# A minibinder for the Rieske iron-sulfur subunit

The most distinctive residue of this site is a loop histidine, which in Rieske proteins helps hold the iron-sulfur cluster. The target was the ubiquinol-cytochrome c reductase iron-sulfur subunit from Alphaproteobacteria, and the binder was a 69-residue miniprotein. All structures and binding effects here were computed, so experiments might show something different.

Target sequence: MSETESKEPSRRDFIYVATAAAGTITTAAAIWPLIDQMNPSADVQALSSIEVDVADVEPGSQITIKWLGKPVFIRRRTEEEIQAARAVDLETLPDPLSDNKNKPNTDASDENRTLDEAGEWLVMVGVCTHLGCVPLAEAGDFNGWFCPCHGSHYDTAGRIRKGPAPKNLIVPKAEFIEDLIIKLG

Starting binder: GEFTYKEYYKEFPEYYEEQHSFMQNVIRNVEEEGDYTYTDENGTTYEFSEEEFEQMYEQYQQMQEEYNQ

Predicted complex (target, then binder):
């Protein structure tokens, strides 16, 4: 009768198991803050940022760099391009938001799209907001960018004006850290 | 990192495949009906000017060359 039930642990066995379980739980609780401190999100974010030297970018020129697996357009706009973008009536814009990571919750006015107050430096993720193709520079009906996959037209501020794309080209986190050095990320 | 279209579309082949499928449908309609349209499975109709189609077709051909080579 008790022989079959002798598989039941003795009180000493329970004490050993309980002690081991408590030690395991205590160790896990002590390690958790260390694992959380080792969370690489901050360090990974720092490593994901890049610095771009734009000294050789002339007005009317664009460079395209690779960042986080995606193209990023850095355009130095001409005065004509700036004035064209600033002349647009905001009420006509399909997307009224700046879509600018540096200025969240702002409207799509041209002043909210560029890194600098004069409006010379436009930095955008070069990925069409429709389905991810790469827009062509200096193309389309608004002299900005044209996405050849489904025919989206962006203006000289990279704002959607015609076609199926729902949003403006995204302005990523970016800032000048020196006169002609842009930190991206 | 230097950006190339080939590397981008190889990393995101769904974007290349969508462009390819879309352009094949538009090309078929041009050949069969003589206009630059496509209506997708959701009932959305796309219509392009000749200039828009020519730019799309040129990029499509260039992309096919780069992607497949």
């Amino acid at each position: 009768m008790s022989e079959t039930e002798s598989k039941e642990p003795s009180r000493r066995d329970f004490i050993y198991v309980a002690t081991a379980a408590a030690g395991t739980i205590t160790t896990a609780a002590a390690i958790w803050p260390l694992i959380d401190q080792m969370n690489p999100s901050a360090d990974v974010q720092a490593l994901s940022s890049i610095e771009v030297d734009v000294a050789d970018v002339e007005p009317g020129s664009q460079i395209t760099i690779k960042w986080l697996g995606k193209p990023v357009f850095i355009r130095r706009r001409t005065e004509e391009e700036i004035q064209a973008a600033r002349a647009v009536d905001l009420e006509t814009l399909p997307d009224p938001l700046s879509d600018n990571k540096n200025k969240p919750n702002t409207d799509a006015s041209d002043e909210n799209r560029t890194l600098d107050e004069a409006g010379e430096w436009l930095v955008m993720v070069g990925v069409c907001t429709h389905l991810g193709c790469v827009p062509l520079a200096e193309a389309g009906d608004f002299n900005g960018w044209f996405c050849p996959c489904h025919g989206s037209h962006y203006d000289t501020a990279g704002r959607i004006r015609k076609g199926p794309a729902p949003k403006n080209l995204i302005v990523p986190k970016a800032e000048f850290i020196e006169d002609l050095i842009i930190k991206l990320g | 990192g230097e950006f190339t279209y080939k590397e981008y579309y190889k990393e995101f082949p769904e974007y290349y495949e969508e462009q390819h499928s879309f352009m094949q449908n538009v090309i078929r309609n041009v050949e069969e009906e003589g206009d630059y349209t496509y209506t997708d499975e959701n009932g959305t109709t796309y219509e392009f000017s000749e200039e828009e189609f020519e730019q799309m077709y040129e990029q499509y051909q260039q992309m096919q060359e780069e992607y497949n080579q």

The binder's first helix lay against target Pro71 and Val134, its second against Leu131 and the histidine, His150, and its third against Leu136, Phe146 and Pro148. Each mutant was made from the baseline, the best design up to that point, and compared with it.

## 1. E7L/E18K

Binder Glu7, in the first helix, only grazed target Lys66. Binder Glu18, in the second, packed against target Leu131 and hydrogen-bonded to His150. In the model, E7L/E18K appeared to leave the binder much worse at binding, and it was dropped. No reliable pose emerged. Lysine may have been a poor partner for the histidine, but the two mutations were not separated.

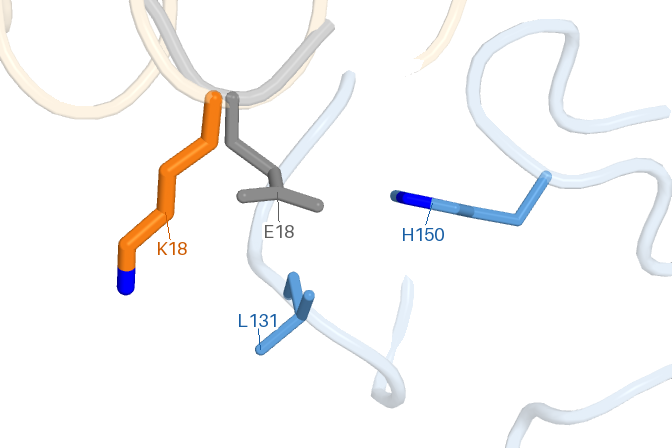
E18K on the earlier pose near target Leu131 and His150, with the old side chain gray, the new one orange and target residues blue. Each close-up shows one of several predicted models, with close polar atoms joined by dashes; the description keeps to bonds found in a majority of the models.

## 2. Y46E/E52D

Binder Tyr46, on the second strand, rested on target Pro164. Binder Glu52, in the third helix, sat near target Phe146 and Asp141, hydrogen-bonded to His153 and paired with Lys162. The mutant was predicted to bind less tightly and was set aside. The pose shifted, with Glu46 taking over the Lys162 salt bridge and Asp52 meeting target Ala139 and the Gly140 backbone. These contacts perhaps failed to repay packing lost around target Leu131, Cys133 and His150.

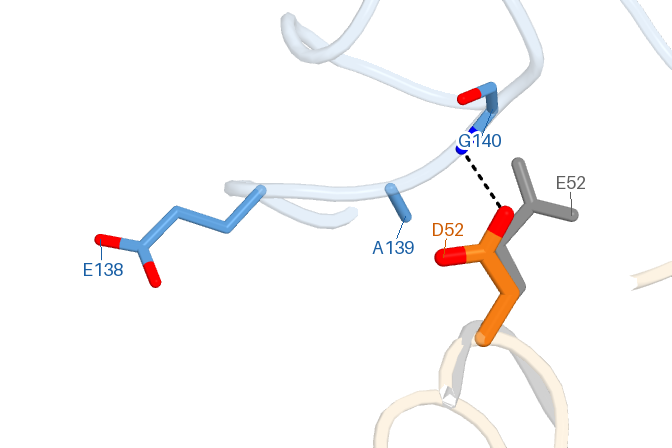
E52D beside target Glu138, Ala139 and Gly140, with the old binder laid onto the new pose.

## 3. Q19A

Binder Gln19, in the second helix, lay against target Cys149. Alanine here strongly favored predicted binding, and Q19A became the baseline. Ala19 still touched Cys149, and a shift in pose brought binder Met63 against it too. Removing a long polar side chain probably let the helices settle more comfortably around this loop.

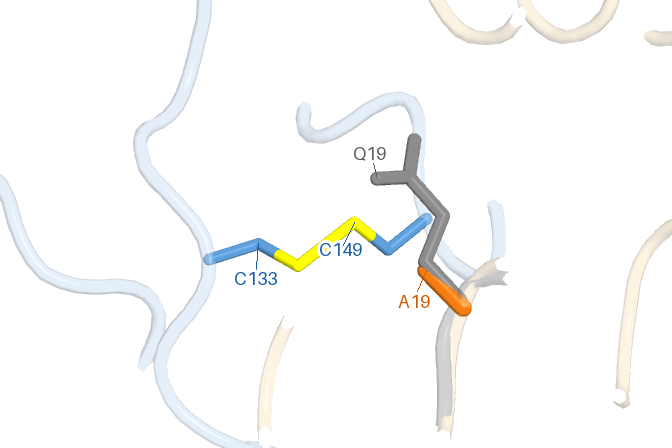
Q19A near target Cys133 and Cys149, with the old binder laid onto the new pose.

## 4. Y15L

Binder Tyr15, in the second helix, covered target Leu131 and Gly132. Y15L was expected to lose much of its affinity and was not kept. The model could not place it with confidence. The ring may have been needed to seat this version of the binder, though no contacts were available to confirm that.

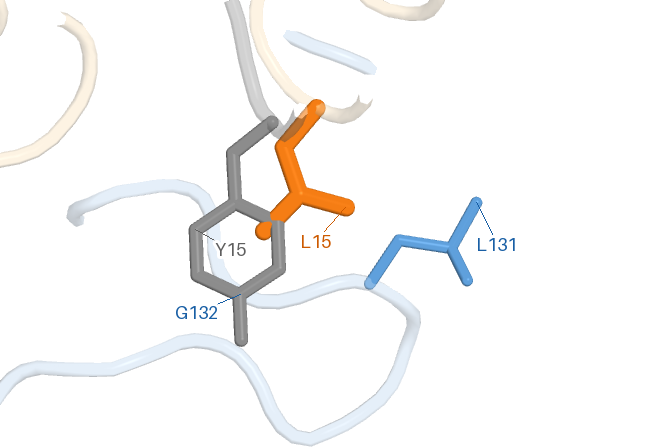
Y15L beside target Leu131 and Gly132.

## 5. Y8S

Binder Tyr8, in the first helix, packed on target Pro71 and Val134 and hydrogen-bonded to the Gly132 backbone. Y8S appeared to make a far poorer binder in the model, so the baseline stood. There was no dependable pose. Serine was probably too short either to fill the nonpolar patch or to reach the backbone.

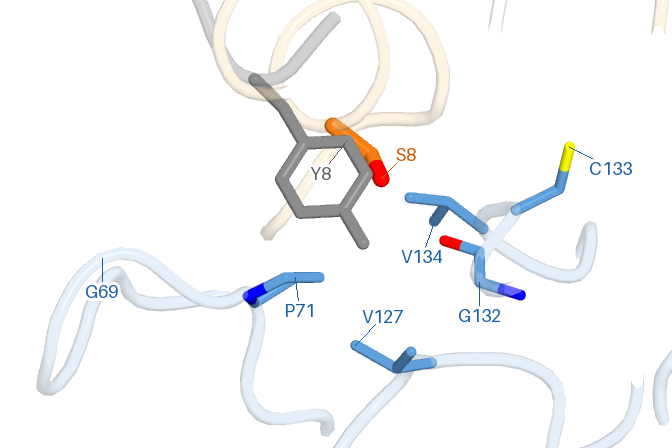
Y8S on the earlier pose, among target Gly69, Pro71, Val127, Gly132, Cys133 and Val134.

## 6. E18M/Q55N

Binder Glu18 still touched target Leu131 and hydrogen-bonded to His150, while binder Gln55, in the third helix, only brushed Gly140 and Phe146. The mutant was predicted to bind more tightly and became the baseline.

In a shifted pose, Met18 packed against target Leu131, Cys149 and His150, and Asn55 hydrogen-bonded to the Glu138 backbone. Binder Ala19 left Cys149, and binder Phe22 left His150. A flexible nonpolar chain plausibly suited the histidine's surroundings, and a short amide the exposed backbone, but neither could be credited alone.

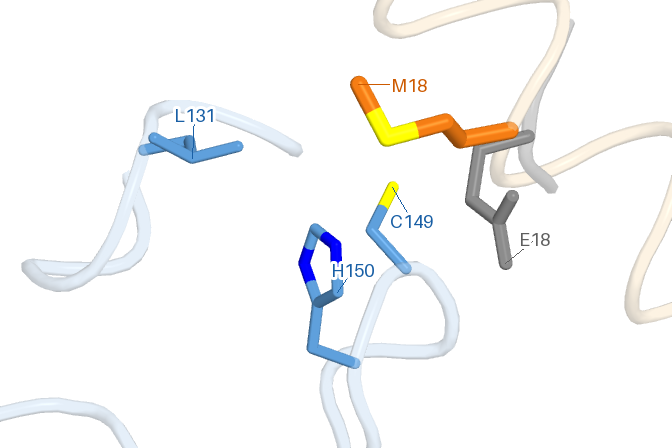
E18M with target Leu131, Cys149 and His150, the old binder laid onto the new pose.

## 7. F22M/E52N

Binder Phe22, in the second helix, now packed on target Phe146 and Pro148. Binder Glu52 now lay on target Ala139 and hydrogen-bonded to the Gly140 backbone. Together the mutations had little influence on predicted binding, and neither was kept. Both new residues reproduced the old contacts, and binder Ala19 picked up Pro148. Methionine seemed an adequate nonpolar substitute for the ring, although opposing effects could have cancelled.

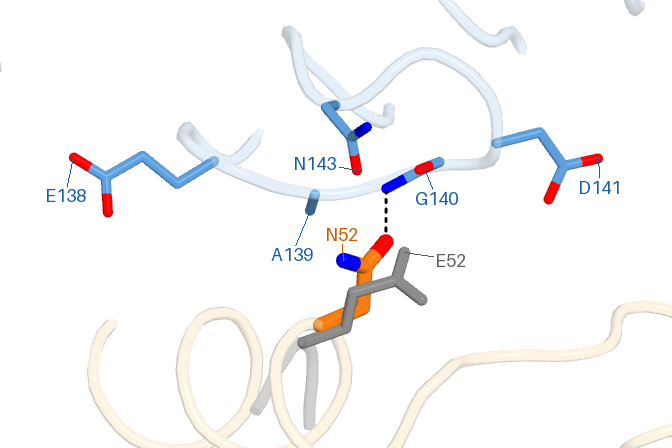
E52N beside target Glu138, Ala139, Gly140, Asp141 and Asn143.

## 8. G1D/Y8F

Binder Gly1 made a backbone-to-backbone hydrogen bond with target Lys66. Binder Tyr8 packed on target Pro71, Val127 and Val134 while bonding to the Gly132 backbone. The expected affinity of G1D/Y8F fell sharply, and the mutant was discarded. Its placement was uncertain. Phenylalanine kept the ring but lacked the hydroxyl, which may have been essential, although aspartate could also have disturbed the terminal contact.

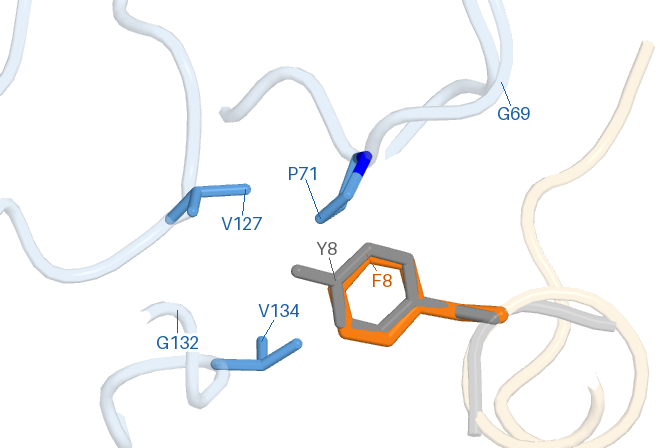
Y8F on the earlier pose, among target Gly69, Pro71, Val127, Gly132 and Val134.

## 9. F22Y

Binder Phe22 sat against target Phe146 and Pro148. In the model, F22Y left the binder much worse at binding, and it was not adopted. Tyr22 kept both partners, but the pose shifted. Binder Tyr46 moved from target Phe146 and Gly151 to His153 and Lys162, and binder Asn55 lost its bond to Glu138. The added hydroxyl probably fitted badly in this nonpolar spot and displaced its neighbors.

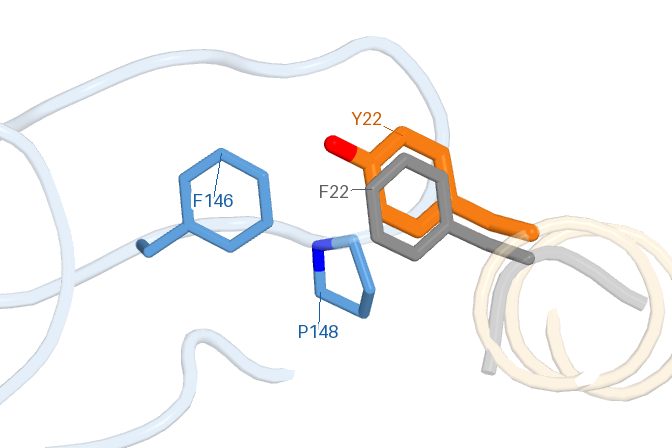
F22Y against target Phe146 and Pro148.

## 10. Q59W

Binder Gln59, in the third helix, packed on target Leu136 and Ala137 and hydrogen-bonded to the Ala137 backbone. Q59W was predicted to bind less tightly, leaving the baseline unchanged. The binder took a different pose, with Trp59 on target Leu136, Pro148 and Cys149. The bulky ring found nonpolar surface, but apparently not enough to make up for the lost bond and the rearrangement.

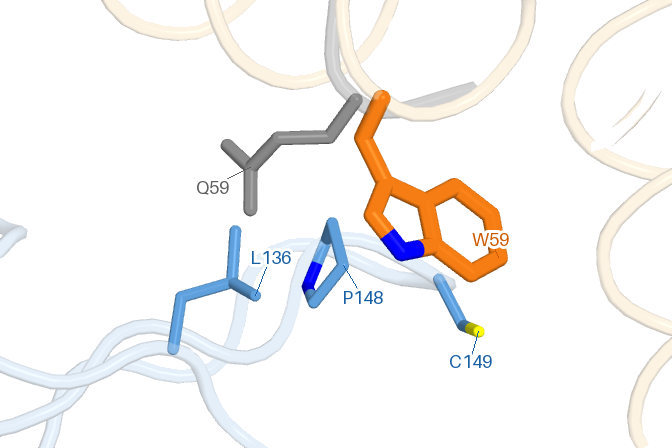
Q59W with target Leu136, Pro148 and Cys149, the old binder laid onto the new pose.

## 11. E52Q

Binder Glu52 touched target Ala139 and bonded to the Gly140 backbone. Glutamine at this position favored predicted binding, and E52Q became the baseline. Gln52 kept those contacts, packed on Gly140 and added a hydrogen bond to target Asn143. A neutral amide probably suited a loop carrying the acidic Glu138 and Asp141. Length seemed to matter too, since the shorter asparagine in mutant 7 had made no bond to Asn143.

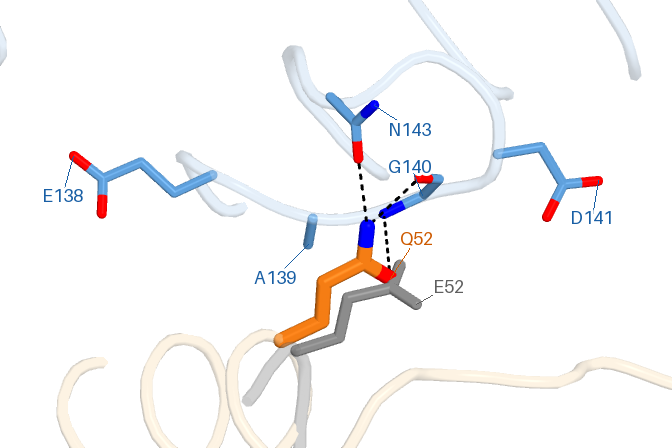
E52Q beside target Glu138, Ala139, Gly140, Asp141 and Asn143.

## 12. Q59N

Binder Gln59 still lay along target Leu136 and Ala137, bonded to the latter's backbone. Q59N was expected to suffer a large loss of affinity and was dropped. Asn59 scarcely reached either residue, and the hydrogen bond was gone. Taken with Q59W, this suggested that the position needed both glutamine's reach and its amide.

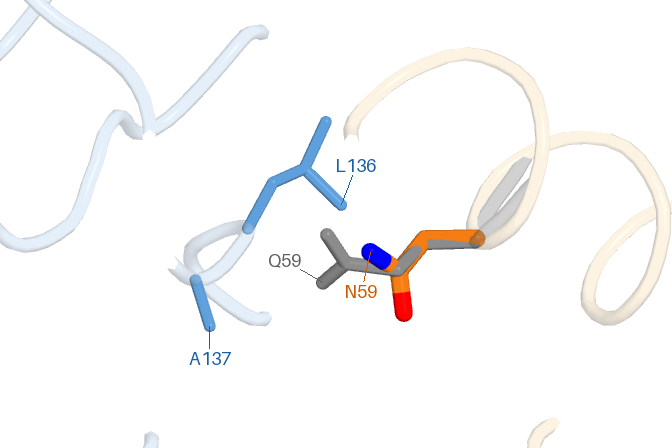
Q59N near target Leu136 and Ala137, with the old binder laid onto the new pose.

## 13. Y9H/F22Y

Binder Tyr9, in the first helix, packed on target Val134 and hydrogen-bonded to its backbone, while binder Phe22 lay on target Phe146 and Pro148. The pair appeared to weaken modelled binding greatly and was not carried forward. The pose shifted, His9 made no lasting contact, and Tyr22 kept the same partners. Histidine was probably too short to replace tyrosine, but F22Y had been very costly alone, so the share due to Y9H was unclear.

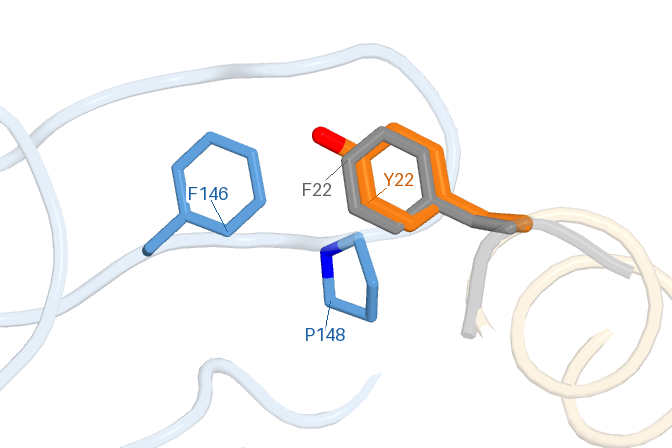
F22Y beside target Phe146 and Pro148.

## 14. Y15L

Binder Tyr15 now covered target Cys133 as well as Leu131 and Gly132. On this baseline, Y15L was predicted to bind about as tightly, and tyrosine was retained. Leu15 packed on the same residues. The contrast with mutant 4 suggested that the intervening mutations had made the interface less dependent on the ring, though the contacts did not show how.

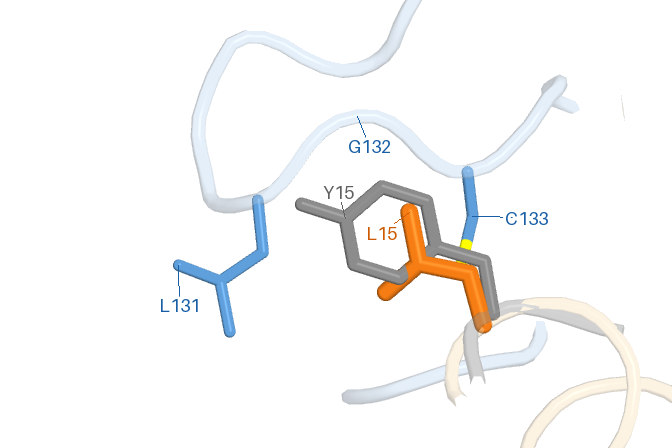
Y15L against target Leu131, Gly132 and Cys133.

## 15. Y15H

The same binder tyrosine, lying over target Leu131, Gly132 and Cys133, was changed to histidine. The influence on predicted binding was roughly neutral, and the baseline stayed. His15 packed on Leu131 and Cys133 and hydrogen-bonded to the Leu131 backbone, perhaps offsetting the lost packing on Gly132.

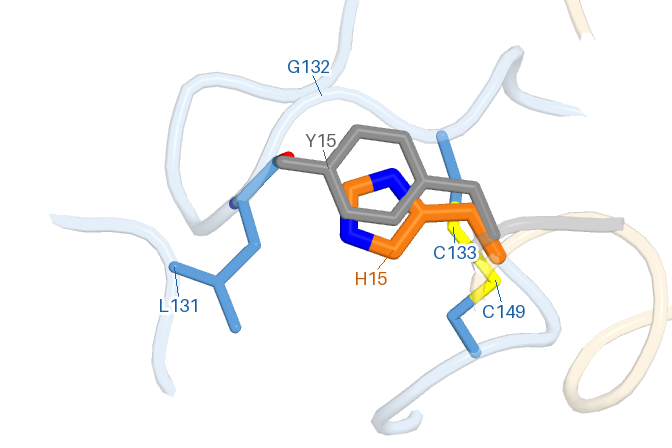
Y15H near target Leu131, Gly132, Cys133 and Cys149.

## The final design

The best design was mutant 11, which carried E18M/Q19A/E52Q/Q55N. It was predicted to bind far better than the starting binder, with a confidently modelled interface.

Final binder: GEFTYKEYYKEFPEYYEMAHSFMQNVIRNVEEEGDYTYTDENGTTYEFSEEQFENMYEQYQQMQEEYNQ

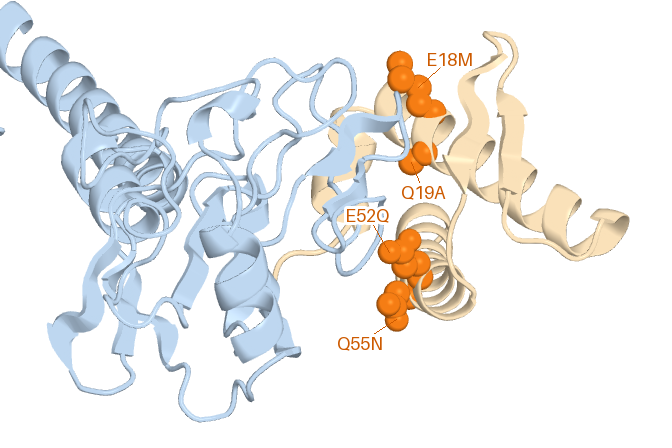
The final complex, with the target pale blue, the binder pale orange and the side chains that differ from the start as orange spheres.

## What the target wants

Around target Pro71, Gly132 and Val134, the predictions favored tyrosine at binder position 8, combining nonpolar packing with a backbone hydrogen bond. Binder Tyr9 played a similar role, though it was never mutated alone. Binder position 15 accepted tyrosine, leucine or histidine, but leucine was tolerated only in the improved interface.

Around target Phe146, Pro148, Cys149 and His150, they favored nonpolar binder residues: a small alanine at 19, phenylalanine or possibly methionine at 22, and methionine at 18. Along the target loop from Leu136 to Asn143, they favored neutral amides long enough to reach the backbone: binder Gln52, Asn55 and Gln59. Met18 and Asn55 were supported only as a pair.

The predictions argued against serine at binder position 8, an added hydroxyl at 22, a negative charge at 52, and a shorter or much bulkier residue at 59. Lysine at 18 and phenylalanine at 8 remained suspect, since each was tested only alongside another mutation.